# Nanobody variants against ParE

The target was the plasmid stabilization system protein ParE from Verrucomicrobiae.

Target sequence: MPAKIYPAARERILEVWDYTEKKWGEQQADAYVRELVSEIETVSAQRHRWRPVLDEALKGVYFFRHRHHYVFFRELTKRRLGVISVLHEKMDLPARLREDAGRE

Starting nanobody, numbered sequentially along the chain: EVQLVESGGGLVQPGGSLRLSCAASGFTFSSSDYIGWVRRAPGKGEELVARIALGDDSTYYADSVKGRFTISADISKNTAYLQMNSLRVEDTAVYYCARGNEGSGPLIIYEIWGQGTLVTVSS

Each verdict on binding was computed from the interface of a predicted structure, so neither structures nor outcomes were measured.

## 1. S104R + E111D

In the nanobody's CDR3, Ser104 lay against target Asp92 and hydrogen-bonded to the backbone of Lys90, Met91 and Asp92. Binder Glu111 formed a salt bridge with target Arg65, hydrogen-bonded to Tyr70 and rested on Phe63 and Tyr70. Mutating both gave a predicted loss, and the starting design remained the current lead. No reliable complex emerged. The shorter aspartate may have failed to reach its partners, but the two mutations' effects could not be separated.

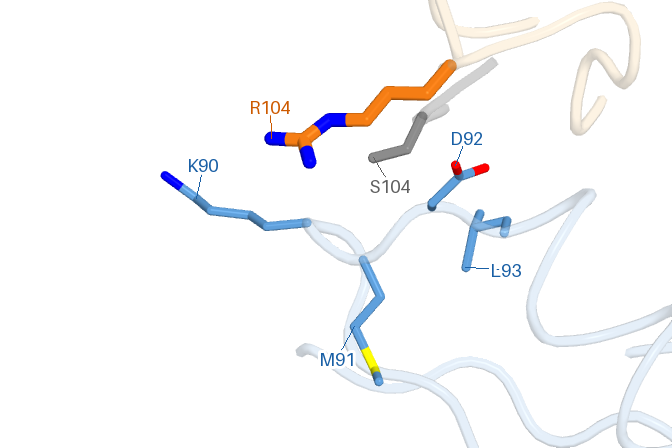
S104R near target Lys90 to Leu93, with the old side chain gray, the new one orange and target residues blue. Only one of the repeated predictions is pictured each time, with dashes for its possible hydrogen bonds; the description keeps to bonds found in a majority of the models.

## 2. L107Y

Tyrosine replaced CDR3 Leu107, which touched target Val53, Asp55 and Pro94. The result was a predicted loss. The nanobody could not be placed with confidence, possibly because a rigid ring with a hydroxyl fitted poorly where leucine had sat.

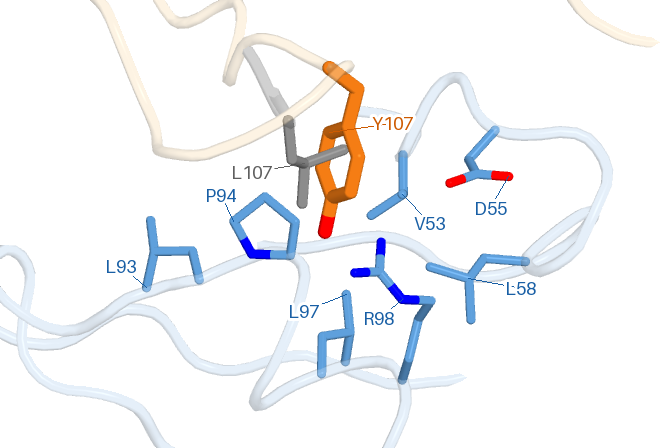
L107Y with target residues including Val53, Asp55, Leu58 and Pro94.

## 3. S104R + Y110R

Arginines replaced binder Ser104, which bonded to the target's backbone from Lys90 to Asp92, and Tyr110, a CDR3 residue covering target Leu54. This candidate showed a predicted loss. Its binding position was uncertain, leaving no contacts to interpret. A charge beside the nonpolar Leu54 may have been costly, though neither mutation was isolated here.

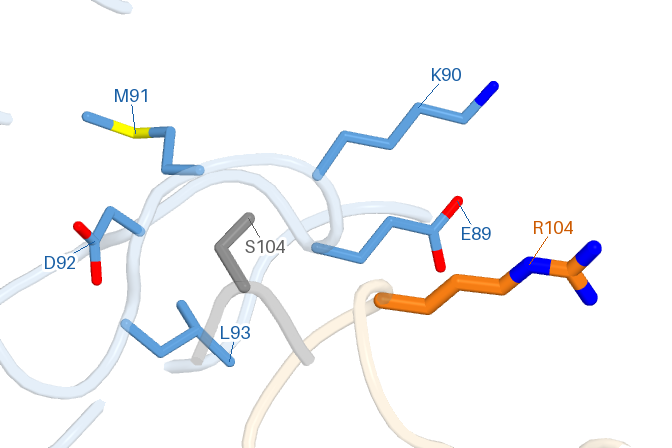
S104R near target Glu89 to Leu93, with the variant superimposed on the earlier pose.

## 4. I109L

Ile109 in CDR3 sat against target Phe63, Tyr70 and Leu93. Exchanging it for leucine produced a large predicted gain, and the candidate became the current lead. Leu109 kept Phe63 and Tyr70 and met Phe72 in place of Leu93. The two side chains are equal in size, but leucine branches one carbon farther from the backbone, which probably let it fit better among the target's aromatic rings.

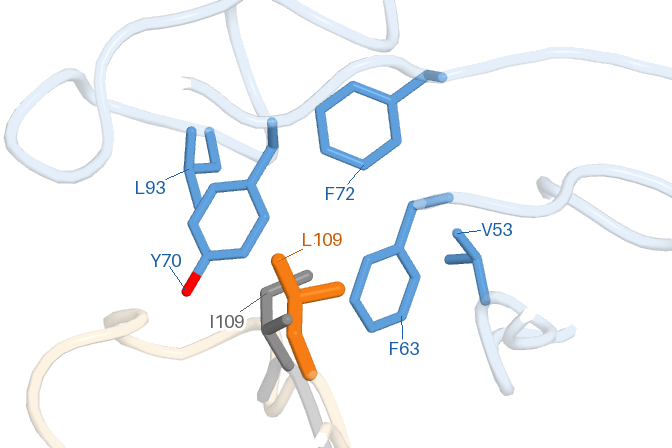
I109L with target Val53, Phe63, Tyr70, Phe72 and Leu93.

## 5. S104R

In the current lead, binder Ser104 only grazed target Leu93. Arginine here made no appreciable predicted difference and was not kept. Arg104 lay against target Met91, so there seemed to be room for a long side chain, with little benefit from that contact alone.

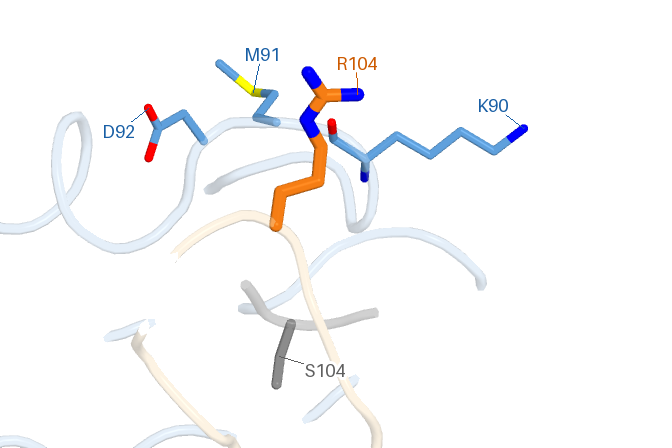
S104R near target Lys90, Met91 and Asp92, with the old binder superimposed on the new pose.

## 6. Y34L + L109G

Tyr34 in CDR1 had no consistent contact with ParE, whereas binder Leu109 met target Phe63, Tyr70 and Phe72. A large predicted loss followed their replacement. No dependable arrangement of the chains was found. Glycine removed the side chain that filled the aromatic patch, a likely cause, although Y34L could also have disturbed the nanobody itself.

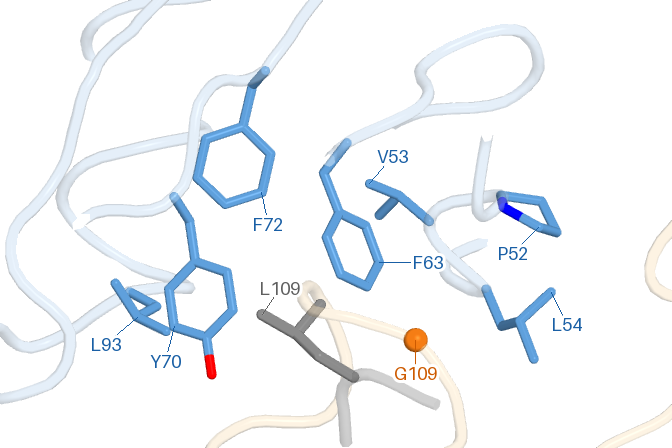
L109G with target residues including Val53, Phe63, Tyr70 and Phe72.

## 7. L109V

This candidate put valine in place of binder Leu109, the partner of target Phe63, Tyr70 and Phe72. The predicted loss was large, and the complex could not be modelled reliably. Valine is nonpolar too, but shorter and branched next to the backbone, suggesting that the site needed reach and shape as well as hydrophobicity.

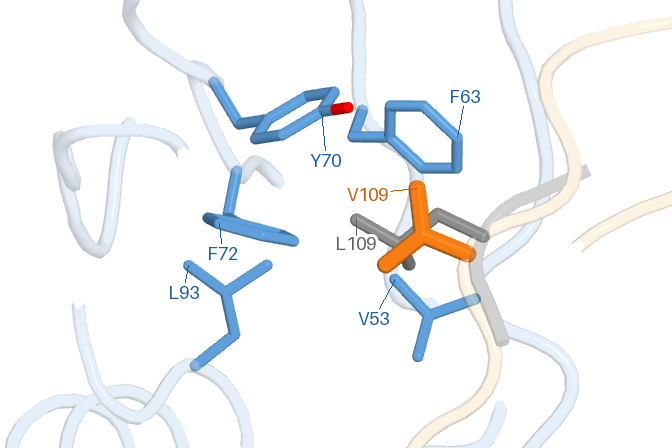
L109V with target Val53, Phe63, Tyr70, Phe72 and Leu93.

## 8. P106G

Pro106 in CDR3 rested on target Pro94. Glycine brought a predicted gain and joined I109L in the current lead. Gly106 had no steady partner, but nearby Ser104 now touched target Lys90, hydrogen-bonded to its backbone and made a backbone-to-backbone hydrogen bond with Leu93. Proline restricts the main chain, so removing it probably allowed CDR3 to settle along this target loop.

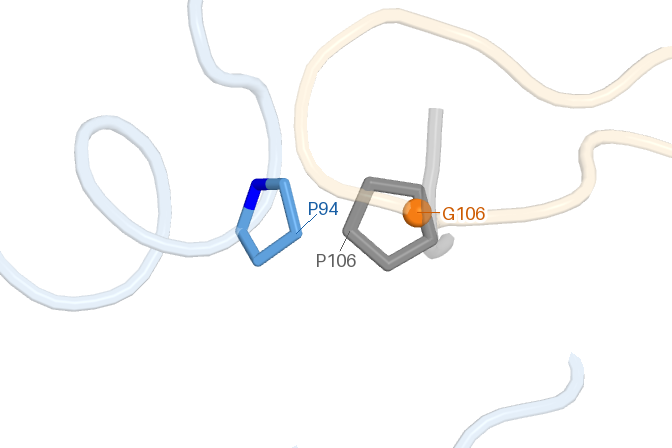
P106G beside target Pro94.

## 9. S104D + Y110F

Binder Ser104 held the target backbone at Lys90 and Leu93, while Tyr110 covered target Leu54. The double mutation registered a predicted loss. Phe110 still met Leu54, but Asp104 only skimmed the target from Lys90 to Pro94, without serine's hydrogen bonds. Repulsion from target Asp92 was a plausible cause, although the missing tyrosine hydroxyl may also have mattered.

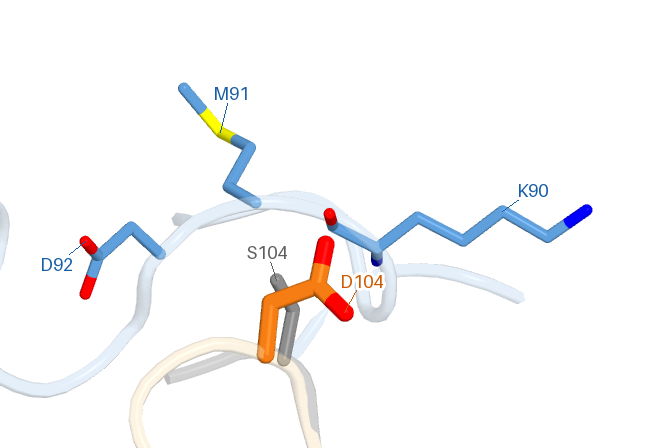
S104D near target Lys90, Met91 and Asp92.

## 10. Y110W

Binder Tyr110, lying against target Leu54, became tryptophan. This led to a predicted loss. Trp110 still touched Leu54, but the nanobody's framework Leu48 no longer did, and binder Leu109 traded target Val53 for Leu93. The larger ring seemed to keep its own contact at the expense of its neighbours' fit.

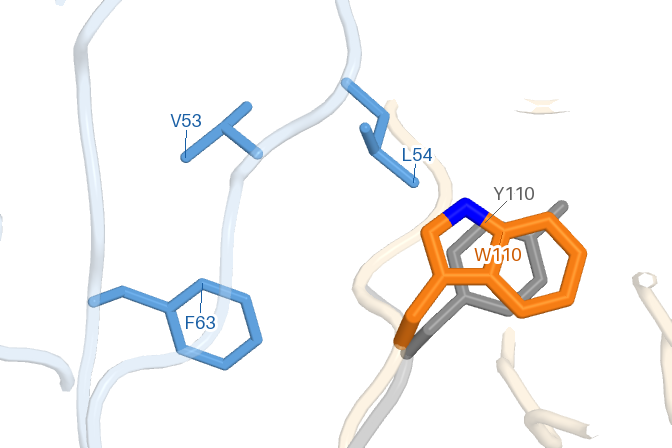
Y110W with target Val53, Leu54 and Phe63.

## 11. E111F

In the current lead, binder Glu111 paired with target Arg65, hydrogen-bonded to Tyr70, made a backbone hydrogen bond to Arg51 and lay against Phe63 and Tyr70. Phenylalanine caused a large predicted loss. Phe111 touched target Phe63, Tyr70 and Leu93 but made none of the polar interactions. Nonpolar contact apparently could not replace the salt bridge and hydrogen bonds, even beside aromatic residues.

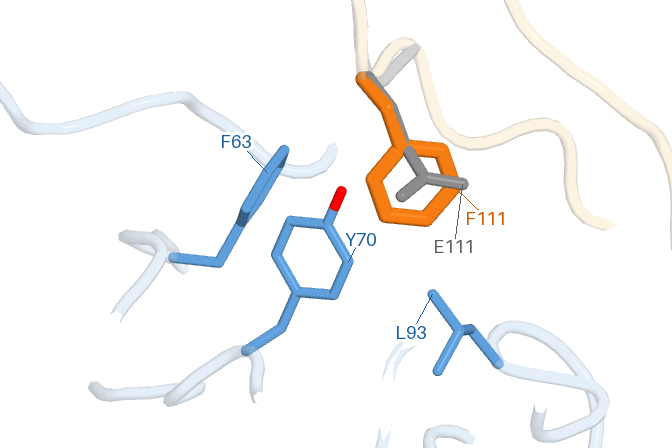
E111F with target Phe63, Tyr70 and Leu93, the old binder overlaid on the new pose.

## 12. E111M

Methionine was substituted for binder Glu111, the polar partner of target Arg51, Arg65 and Tyr70. The outcome was a large predicted loss. Met111 touched target Phe63, Tyr70 and Leu93, and the nanobody shifted: its Leu109 picked up Leu93 and Pro94, while its Ser104 let go of Lys90 and Leu93. Methionine is flexible and roughly glutamate's length, which pointed to the charged carboxylate as the missing feature.

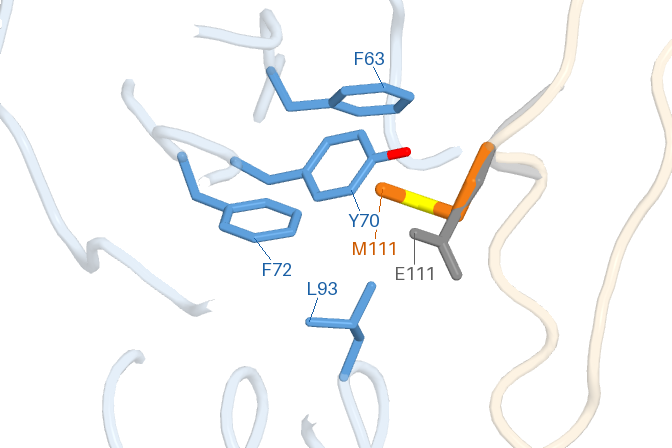
E111M with target Phe63, Tyr70, Phe72 and Leu93, the old binder overlaid on the new pose.

## 13. Y110P

Proline took the place of binder Tyr110 over target Leu54, and a large predicted loss resulted. Pro110 kept that contact, but the nanobody moved. Its Ile108 gained a backbone-to-backbone hydrogen bond with Leu54 and its Leu109 reached Leu93, while its Leu48 left Leu54 and its Ser104 left Lys90. Proline's constrained backbone probably reshaped CDR3 at a cost the new contacts did not repay.

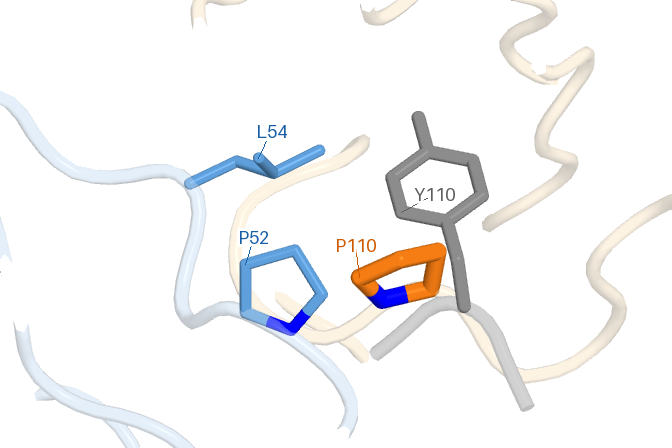
Y110P with target Pro52 and Leu54.

## 14. S104F + L109I

Binder Ser104 bonded to target Lys90 and Leu93, and binder Leu109 nestled among Val53, Phe63, Tyr70 and Phe72. Together the mutations gave a large predicted loss. Phe104 kept the Leu93 backbone bond and touched Met91 and Asp92 instead of Lys90, and framework Glu46 gained a hydrogen bond to target Tyr62. Ile109 exchanged Val53 and Phe72 for Leu93. Given candidate 4, the return to isoleucine was the likelier cause, though S104F was not tested alone.

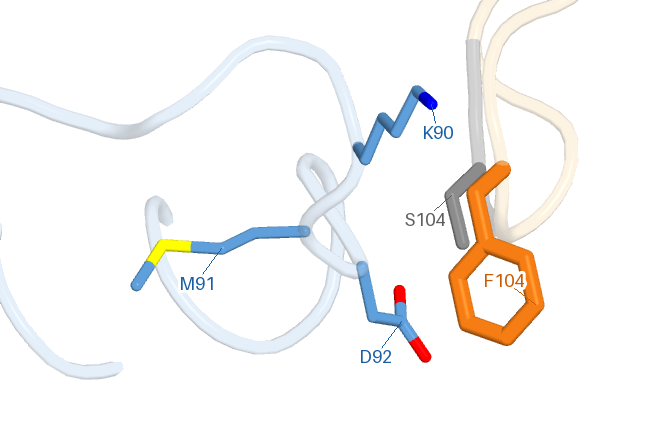
S104F near target Lys90, Met91 and Asp92.

## 15. E111Y

Tyrosine replaced binder Glu111, which linked to target Arg51, Arg65 and Tyr70 and rested on Phe63. The candidate suffered a large predicted loss. In a shifted complex, Tyr111 touched only target Tyr70 and Leu93, binder Leu109 gained Leu93 and Pro94, and binder Leu48 and Ser104 lost Leu54 and Lys90, respectively. A neutral hydroxyl on a bulky ring appeared to be no substitute for a negative charge facing Arg65.

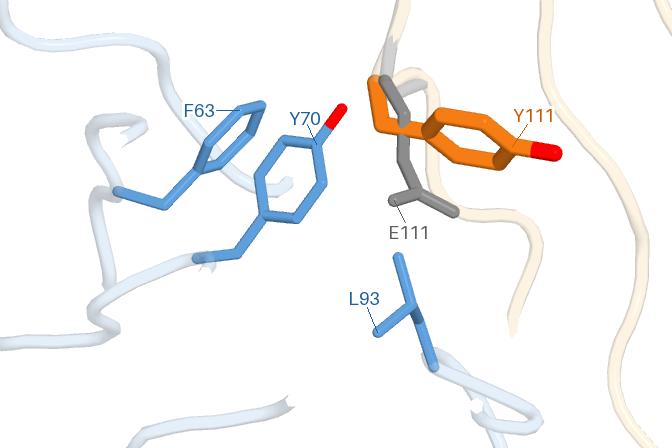
E111Y with target Phe63, Tyr70 and Leu93, the old binder overlaid on the new pose.

## 16. Y110F + E111K

These mutations changed binder Tyr110, on target Leu54, and Glu111, the salt-bridge partner of target Arg65. They produced a large predicted loss. Phe110 stayed on Leu54, but Lys111 retained only contact with Tyr70. Binder Ser104 also released target Lys90 and Leu93, while Leu109 gained Leu93. A positive charge near Arg65 was probably unfavorable, in line with the other replacements of Glu111, although Y110F may have contributed.

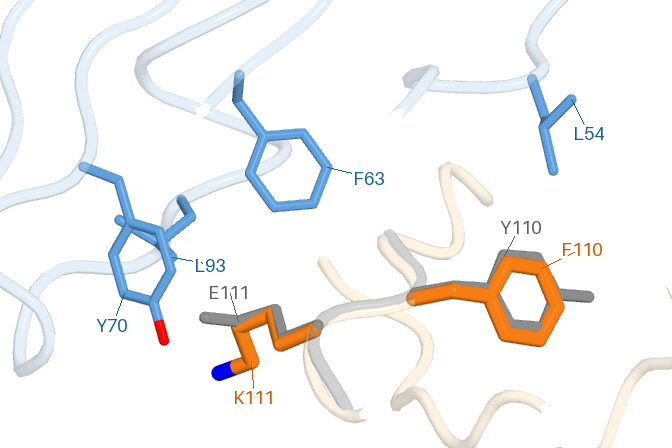
Y110F + E111K with target Leu54, Phe63, Tyr70 and Leu93, the old binder overlaid on the new pose.

## 17. L107H + L109I

Binder Leu107 spanned target Val53, Asp55, Leu93 and Pro94, and binder Leu109 met Val53 and the aromatic patch. Replacing both leucines meant a large predicted loss. No trustworthy binding position emerged. Isoleucine had already been less favorable at 109, and the more polar histidine may have suited the largely nonpolar surroundings of 107 poorly, but their shares were unknown.

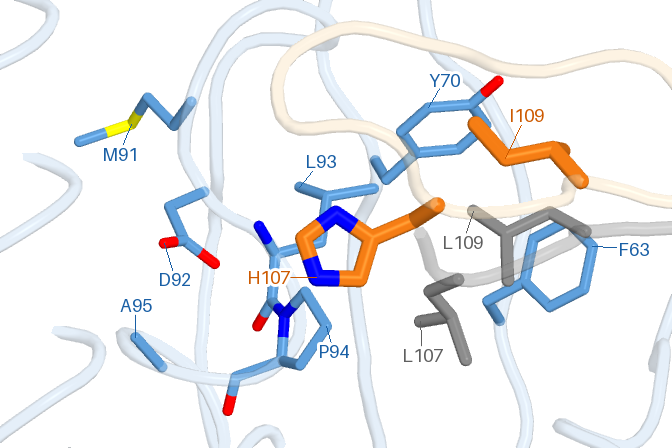
L107H + L109I with target residues including Phe63, Tyr70, Leu93 and Pro94, the variant superimposed on the earlier pose.

## 18. G103H + S104R

Gly103 in CDR3 had no lasting contact with ParE, while its neighbour Ser104 bonded to target Lys90 and Leu93. The pair yielded a predicted gain, and both mutations entered the current lead. His103 hydrogen-bonded to target Tyr70 and lay against Tyr70 and Leu93. Arg104 gave up Lys90, touched Met91 and Asp92, and kept the backbone bond with Leu93. Since S104R had changed little in an earlier lead, the histidine's new contacts plausibly explained the gain, but G103H was never tested alone.

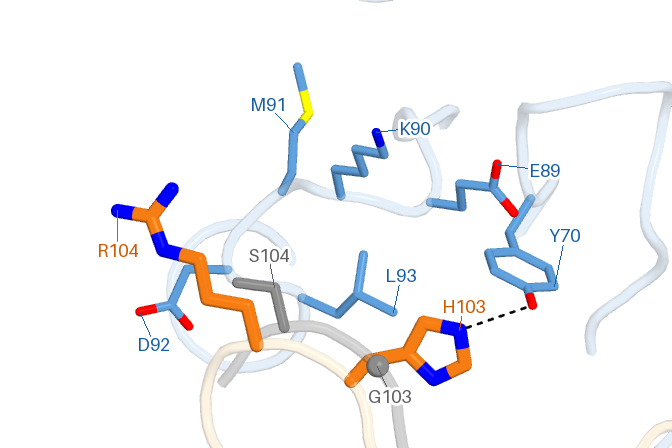
G103H + S104R with target Tyr70 and Glu89 to Leu93.

## 19. R104K

Binder Arg104 lay along target Met91 and Asp92, its backbone bonded to that of Leu93. Lysine left predicted binding essentially unchanged, so the current lead kept arginine. Lys104 made the same contacts, suggesting that they did not depend on arginine's particular end group.

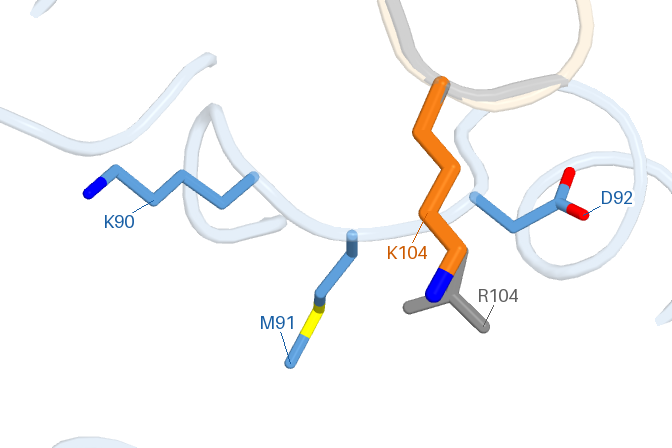
R104K near target Lys90, Met91 and Asp92.

## Final design

The best design was candidate 18, carrying G103H + S104R + P106G + I109L. It showed a large predicted gain over the start, with a confidently modelled interface.

Final sequence: EVQLVESGGGLVQPGGSLRLSCAASGFTFSSSDYIGWVRRAPGKGEELVARIALGDDSTYYADSVKGRFTISADISKNTAYLQMNSLRVEDTAVYYCARGNEHRGGLILYEIWGQGTLVTVSS

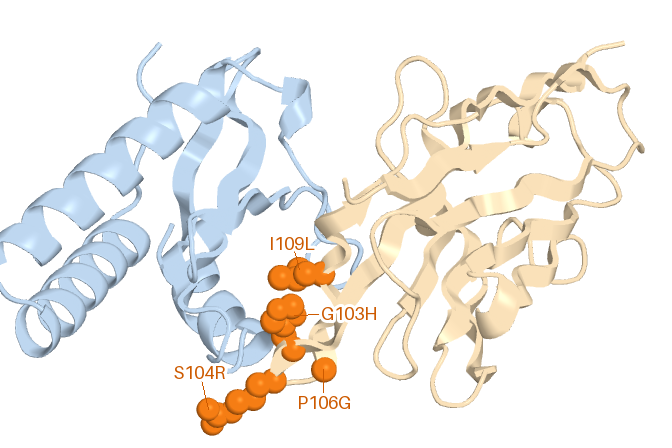
The whole final complex, with the target pale blue, the binder pale orange and side chains that differ from the start as orange spheres.

## What ParE wanted from a binder

The predictions favored a CDR3 anchored by leucine at 109 and glutamate at 111. Leu109 fitted against target Val53, Phe63, Tyr70 and Phe72, while Glu111 supplied the salt bridge to Arg65 and a hydrogen bond to Tyr70. Binder Leu107 bridged two target loops and the adjoining helix region through Val53, Asp55, Leu58, Leu93 and Pro94. Target Leu54 was enclosed by binder Tyr110 and framework Val38, Leu48 and Trp113, with framework Glu46 and Trp113 also meeting target Pro52.

Earlier in CDR3, the predictions preferred flexible glycine to proline at 106, and favored histidine at 103, reaching target Tyr70, together with arginine or lysine at 104, whose backbone bonded to target Leu93.

They disfavored smaller or beta-branched residues at binder position 109, uncharged replacements at 111, tyrosine at 107, and tryptophan or proline at 110. Aspartate at 104, histidine at 107, arginine or phenylalanine at 110, and aspartate or lysine at 111 appeared only in double mutants with predicted losses, so the evidence against each was less direct.